The target was adenine phosphoribosyltransferase from Roseiflexus castenholzii.

Target sequence: MTINLTDLIRNVPDFPVPGIQFKDITPLLQHGAAFKQVIDTLAARYEGRSLDAVVGVESRGFIFSAPLAYRLGIGLVPIRKPGKLPWETFAVEYDLEYGSNKLEMHRDALDPGARVVVIDDVLATGGTVAAACQLVETAGAVVEEVACLIELTLLKGRERLANYSFFSMLQY

Starting nanobody, numbered sequentially along the chain: QVQLQESGGGLVQPGGSLRLSCAASGDIYDFDYMGWYRQSPGKQRELVATIDWDGVIYHVYSVKGRFTISRENAKNAWYLQMNSLKPEDTGVYYCHAVDEDYEQSWGQGTQVTVSS

Structure prediction before any mutation:
């Protein structure tokens, strides 16, 4: 009983600005069996790997990383944009082709040697997820795998993750 | 209410360059999209370029290769480097932002004039 998840992802052209092909996951989230299938697939992949935490990238990534952490019985470690976390943080500043970006993780979130999975909803250019992996490694922890619901293959983000195991449920 | 403030407009000769800057006022702010629009006299406001959080750029063909948009997310700032300016680039340039709730914010505009 495998639901075709692609049928539940709406493509909204020119939203929120002209030229964007926005992947709206709301129909998937509203479909209880489909949402359960996503979480069950990730949980089946990671149970038995002795993971210590799920590392989730904000904001839509939390929709998937939080229930995964619950199903695995392990903690969730958020990675957020600057200024969103309320305590002491590690920060990674990274270059974009045309600019720079920054992400943060709590300094006390992971013990050295902890094994984690990094979860986001969409892999685009890979910059955000690569920076998340660097934050995990700054804490002395190990990235077991990176996973996302949607991979936008034209943007070649997978190449930026060449040093990590990577899994995507849907490729566009 | 977030206020966006442009700077860097002015008068320039054809073939010249300008760098526009936009900064958001207020507390820490998440803009998923940051961009620039322009309006020539008697015409509708048109998108020039937009850049998302991950640095993916969407722009009109007429400025491709001449204008470069960039963003500094830690500063809530973004920029438009305009090279090889032409008289048809003359207009009022507005910075634009879209936050994580898809709320739009606009600057008040800065004049760019390209003339001999």
């Amino acid at each position: 009983m495998t639901i075709n998840l692609t049928d539940l992802i709406r493509n909204v052209p020119d939203f929120p600005v002209p030229g964007i092909q926005f992947k709206d996951i709301t129909p998937l989230l509203q479909h209880g069996a489909a949402f359960k299938q996503v979480i069950d697939t990730l949980a089946a992949r990671y149970e038995g790997r002795s993971l210590d935490a799920v590392v989730g990238v904000e904001s839509r990534g939390f929709i998937f990383s939080a229930p995964l952490a619950y199903r695995l019985g392990i903690g969730l470690v958020p990675i957020r944009k600057p200024g969103k976390l309320p305590w002491e943080t590690f920060a990674v500043e990274y270059d974009l082709e045309y600019g720079s970006n920054k992400l943060e993780m709590h300094r006390d979130a992971l013990d050295p040697g902890a094994r984690v999975v990094v979860i986001d909803d969409v892999l685009a250019t890979g910059g955000t997820v690569a920076a998340a992996c660097q934050l995990v490694e700054t804490a002395g922890a190990v990235v077991e795998e990176v996973a996302c619901l949607i991979e936008l293959t034209l943007l070649k983000g997978r190449e930026r993750l060449a040093n990590y195991s990577f899994f995507s449920m849907l490729q566009y | 209410q977030v206020q966006l403030q442009e700077s860097g407009g002015g008068l320039v000769q054809p073939g010249g360059s300008l760098r526009l800057s936009c900064a958001a006022s207020g507390d820490i702010y998440d803009f998923d999209y940051m961009g620039w629009y322009r309006q020539s006299p008697g015409k509708q406001r048109e998108l020039v370029a937009t850049i998302d959080w991950d640095g993916v750029i969407y722009h009109v063909y007429s400025v491709k290769g001449r204008f470069t948009i960039s963003r500094e997310n830690a500063k809530n700032a973004w920029y438009l480097q305009m090279n090889s300016l032409k008289p048809e680039d003359t207009g009022v340039y507005y910075c634009h932002a879209v936050d994580e709730d898809y709320e739009q914010s606009w600057g008040q505009g800065t004049q760019v004039t390209v003339s001999s």

All structures were computed, so every effect on binding is a prediction, not a measurement.

The first variant changed binder glycine 55 to glutamine in CDR2, where the glycine had only grazed target Leu96. Predicted affinity stayed put, and the starting design remained the baseline. The glutamine lay against target Leu96, Tyr98 and Gly99 and hydrogen-bonded to the backbone of the latter two. The cost of ordering a flexible side chain may have offset these gains.

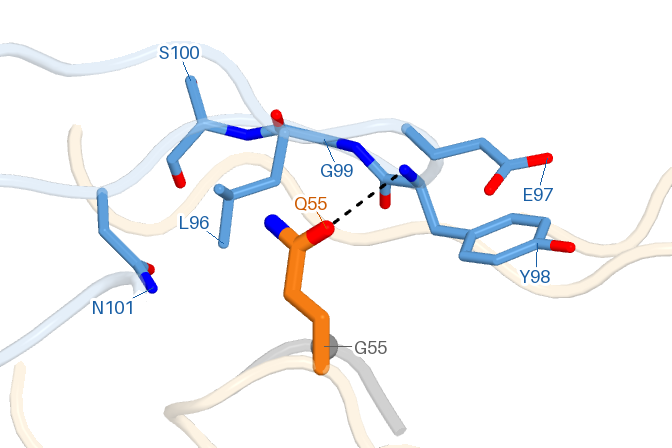
Glycine 55 to glutamine near target Leu96, Tyr98 and Gly99, with the old residue gray, the new one orange and the target blue. Each close-up shows one of several predicted models, with close polar atoms joined by dashes; the text follows the consensus of the predictions, so the two can differ.

The next variant paired tryptophan 53 to phenylalanine with tyrosine 58 to methionine in CDR2. Trp53 had rested on target Lys81 and Asn101, and Tyr58 on target Gly19 and Ile20. Per the model, binding moved neither up nor down. Both replacements kept those contacts, suggesting that neither original ring was essential. Binder Glu100 gained a salt bridge to target Lys81, while contacts with target Thr125 and Leu155 were lost.

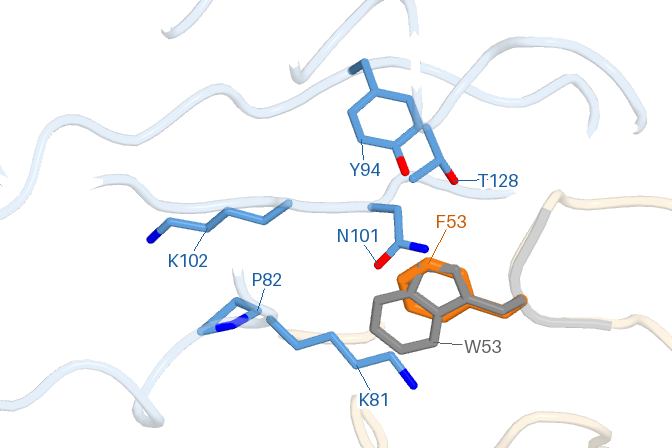
Tryptophan 53 to phenylalanine near target Lys81 and Asn101.

Tyrosine 33 to leucine in CDR1 came together with aspartate 54 to serine in CDR2. Tyr33 had packed against target Pro16 and Ile20, and Asp54 had hydrogen-bonded to target Thr125 and Thr128. The predicted effect on binding was strongly negative. The binder could not be placed reliably on the target. Lost packing and lost hydrogen bonding were both plausible causes, but neither mutation could be singled out.

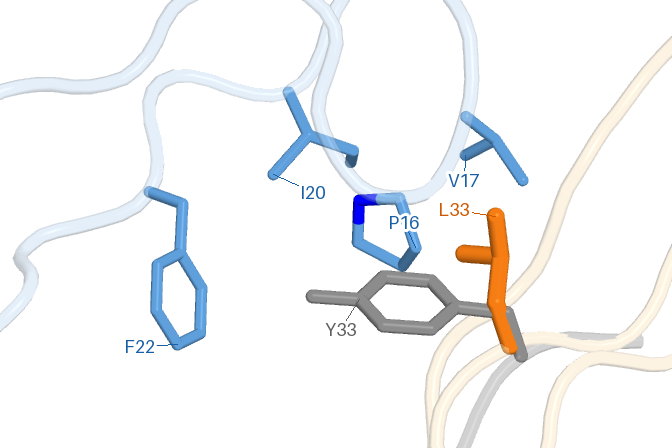
Tyrosine 33 to leucine, overlaid on the baseline pose beside target Pro16 and Ile20.

Binder Tyr58, which lay against target Gly19 and Ile20, was then changed alone: tyrosine 58 to tryptophan. The computed verdict was neutral. The larger ring touched only Gly19, and binder Val56 left target Leu155. Extra aromatic surface apparently found nothing more to cover.

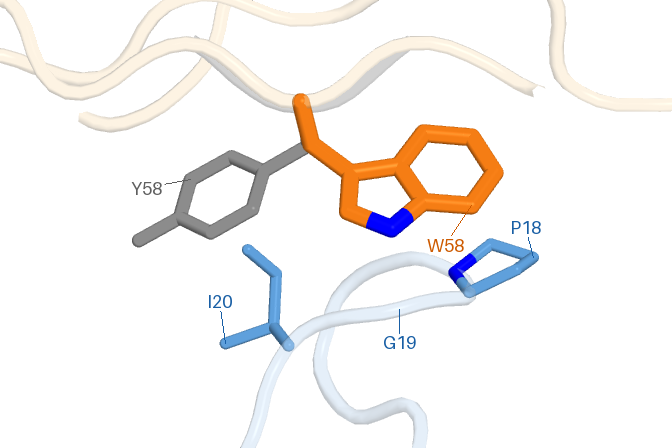
Tyrosine 58 to tryptophan beside target Pro18, Gly19 and Ile20.

Tyrosine 58 to lysine replaced the same ring on target Gly19 and Ile20 with a charged chain. Affinity was expected to hold steady. The lysine touched Ile20, binder Arg71 gained a hydrogen bond to target Asn101, and binder Val56 again left target Leu155. Position 58 seemed to care little about side-chain chemistry.

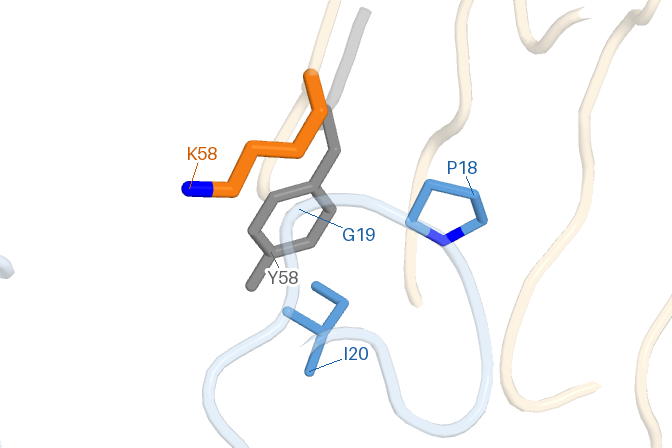
Tyrosine 58 to lysine beside target Pro18, Gly19 and Ile20.

Aspartate 32 to threonine altered a CDR1 residue that had formed a salt bridge with target Lys81. Modelled binding moved downward from the baseline. The threonine made no lasting target contact, probably because a short, neutral side chain could not replace the carboxylate's attraction to the lysine.

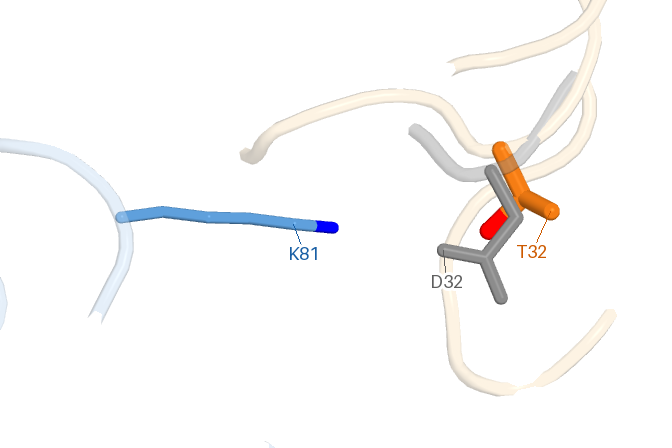
Aspartate 32 to threonine near target Lys81.

Tryptophan 53 to aspartate put an acid where the binder's ring had rested on target Lys81 and Asn101. The predicted effect was neutral. The aspartate formed a salt bridge with Lys81 and kept the backbone hydrogen bond to Asn101, while binder Asp54 engaged target Thr125 more fully. Polar contacts apparently made up for the lost packing.

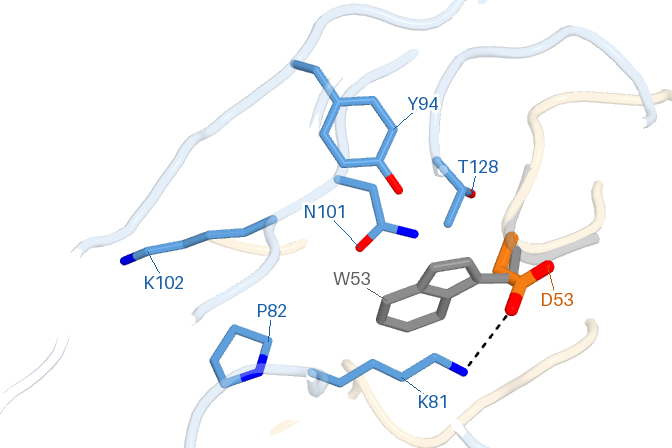
Tryptophan 53 to aspartate near target Lys81 and Asn101.

Isoleucine 51 to asparagine changed a CDR2 residue that had only brushed target Tyr98. The computed verdict was favorable, and this variant became the baseline. The asparagine had no persistent target contact of its own. Elsewhere, binder Arg71 gained a hydrogen bond to target Asn101 and binder Val56 left target Leu155. The same shifts had accompanied lysine 58 without benefit, so the contacts did not explain the gain.

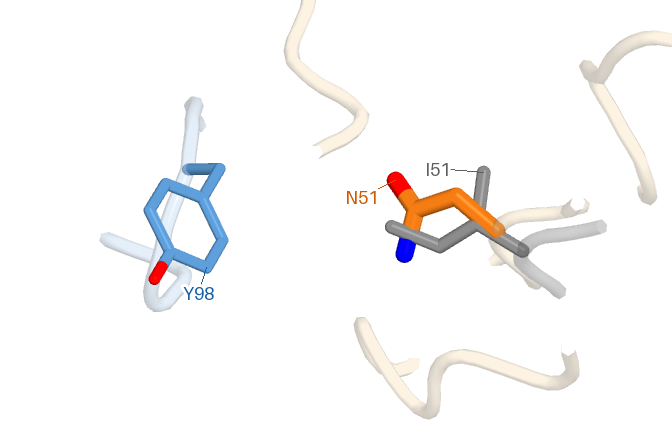
Isoleucine 51 to asparagine near target Tyr98.

Tyrosine 29 to phenylalanine removed the hydroxyl from a CDR1 ring that, in this baseline, lay against target Pro82, Asn101 and Lys102. Affinity was predicted to decrease. The phenylalanine touched only Pro82, and binder Arg71 and Asn73 lost hydrogen bonds to target Asn101 and Ser100, respectively. The hydroxyl may have helped seat the ring against this polar strand.

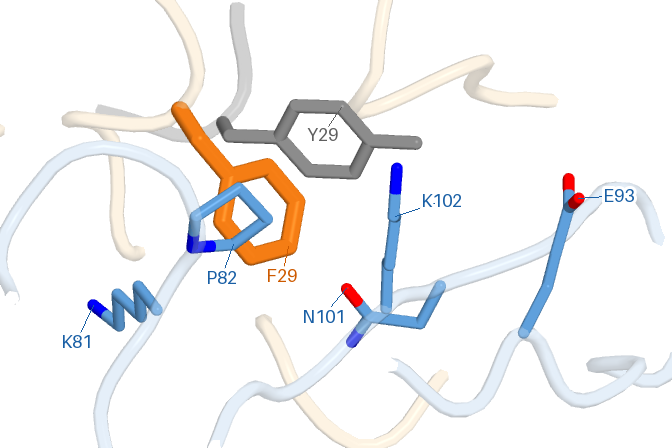
Tyrosine 29 to phenylalanine near target Pro82, Asn101 and Lys102.

In CDR3, glutamine 104 to histidine replaced a residue at the fringe of target Pro16. Per the model, binding moved upward, and His104 joined Asn51 in the baseline. The histidine also only skimmed Pro16, so the contacts offered no clear reason for the improvement.

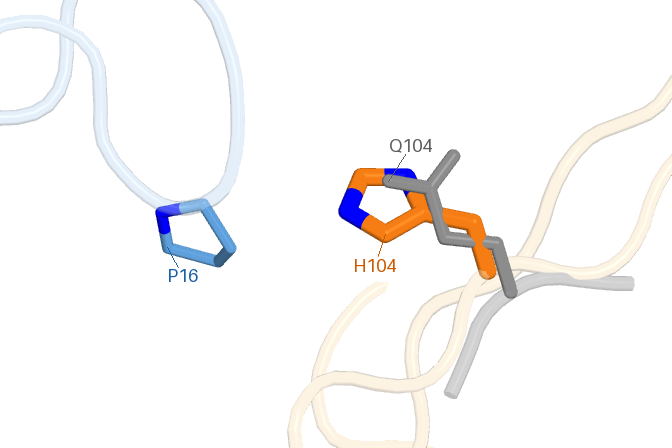
Glutamine 104 to histidine near target Pro16.

Isoleucine 57 to valine shortened a CDR2 side chain resting on target Tyr98. The modelled effect was neutral, and isoleucine was retained. Valine still reached Tyr98, suggesting that the extra carbon contributed little.

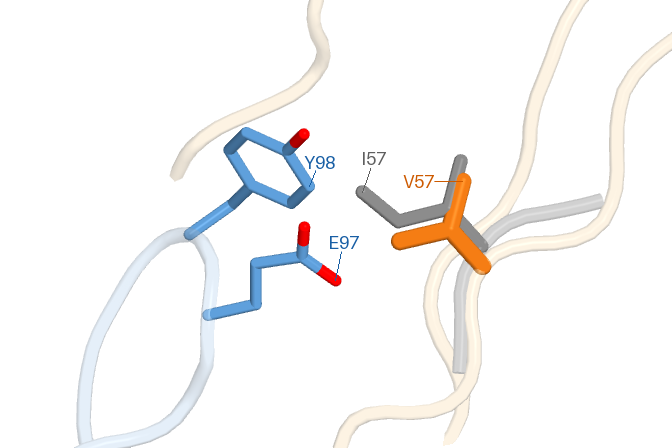
Isoleucine 57 to valine beside target Glu97 and Tyr98.

Tyrosine 33 to valine replaced the binder ring that now covered target Pro16, Val17 and Ile20. The predicted verdict was unfavorable. Valine kept Pro16 and Val17 but lost Ile20, and hydrogen bonds to target Tyr94, Ser100 and Asn101 were lost or rearranged. It was probably too short to span this hydrophobic patch, a reading consistent with the earlier variant containing leucine 33.

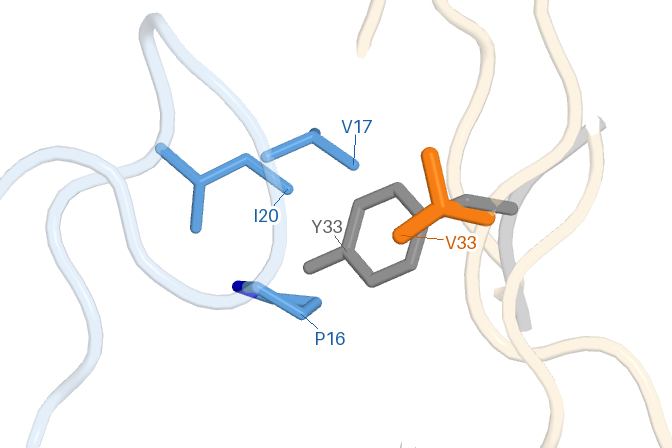
Tyrosine 33 to valine beside target Pro16, Val17 and Ile20.

Glycine 55 to glutamine returned alongside tyrosine 102 to phenylalanine in CDR3. Gly55 had grazed target Leu96, while Tyr102 had nestled against target Phe15, Pro16 and Phe22. Predicted affinity increased greatly, and both mutations entered the baseline.

Phe102 kept the tyrosine's partners, but the pose shifted and Gln55 settled against target Thr125. Binder Asn51 now packed against and hydrogen-bonded to target Tyr98, and binder Tyr29 gained a backbone hydrogen bond to target Lys81. Binder Trp53 let go of target Lys81, Tyr94 and Asn101. Removing a hydroxyl may have suited the nonpolar patch around Phe102. However, glutamine 55 had been tried alone only in the starting design, so the gain could have come from either mutation or from both.

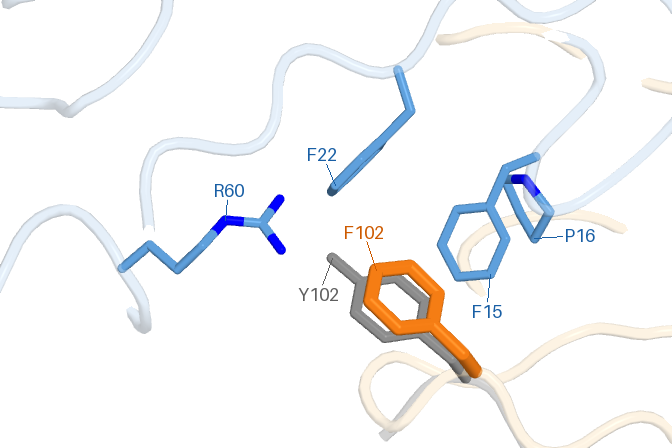
Tyrosine 102 to phenylalanine near target Phe15, Pro16 and Phe22.

Asparagine 51 to phenylalanine replaced the binder amide that now touched and hydrogen-bonded to target Tyr98. Modelled binding moved downward. The ring still met Tyr98 but could not supply that hydrogen bond. Its neighbors also changed partners: binder Asp52 traded target Ile20 for a backbone hydrogen bond to Tyr98, and binder Trp53 traded target Val122 for Asn101. With asparagine ahead of both isoleucine and phenylalanine, the position appeared to prefer a small polar residue.

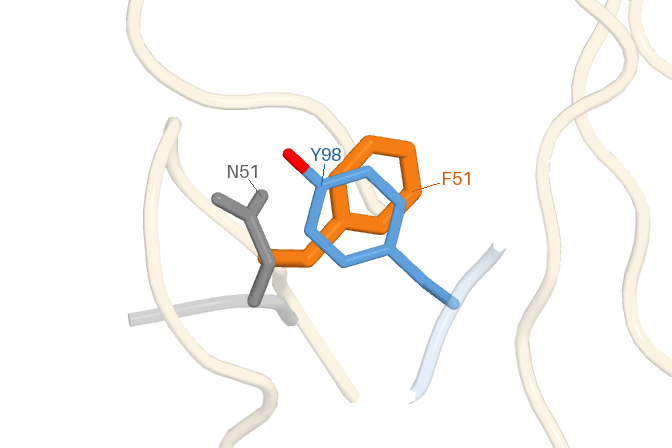
Asparagine 51 to phenylalanine near target Tyr98.

Tyrosine 29 to arginine was combined with tyrosine 33 to phenylalanine in CDR1. Tyr29 had contacted target Lys81, Pro82, Asn101 and Lys102, and Tyr33 had covered target Pro16, Val17 and Ile20. The predicted effect on binding was strongly negative. Phe33 kept its partners, whereas Arg29 held only Pro82, and binder Asn51 lost its hydrogen bond to target Tyr98. A positive charge near the target's lysines may have been unwelcome, though neither mutation was tested alone.

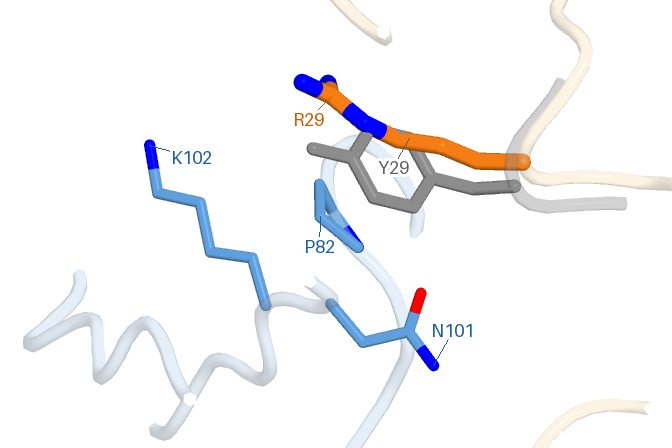
Tyrosine 29 to arginine near target Pro82, Asn101 and Lys102.

The best design carried isoleucine 51 to asparagine, glycine 55 to glutamine, tyrosine 102 to phenylalanine and glutamine 104 to histidine. It was predicted to bind far better than the starting nanobody, with a confidently modelled interface.

Final sequence: QVQLQESGGGLVQPGGSLRLSCAASGDIYDFDYMGWYRQSPGKQRELVATNDWDQVIYHVYSVKGRFTISRENAKNAWYLQMNSLKPEDTGVYYCHAVDEDFEHSWGQGTQVTVSS

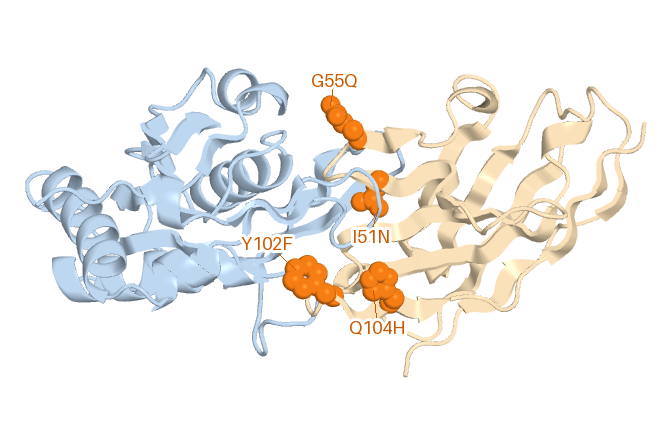
The final complex, with the target pale blue, the binder pale orange and the mutated side chains as orange spheres.

Overall, the predictions favored aromatic rings at binder positions 33 and 102 over the target's hydrophobic Phe15, Pro16, Val17, Ile20 and Phe22. At the edge of that patch they favored binder His104, which hydrogen-bonded to the Pro16 backbone in the final pose. The target's lysines were met by acids: binder Asp32 and Glu100 at Lys81, and binder Asp30 at Lys84, although only Asp32 was tested. Binder Tyr29 suited target Pro82, Asn101 and Lys102, while the small polar Asn51 and framework Arg71 held target Tyr98. Binder Asp54 and Gln55 rested on target Thr125, with Asp54 also forming a salt bridge to target Arg160.

Binder positions 53, 57 and 58 tolerated the substitutions tried, at least before the pose shifted. The predictions argued against removing the charge at 32, shrinking the ring at 33 to an aliphatic side chain, placing a bulky hydrophobic residue at 51, or giving up the tyrosine at 29.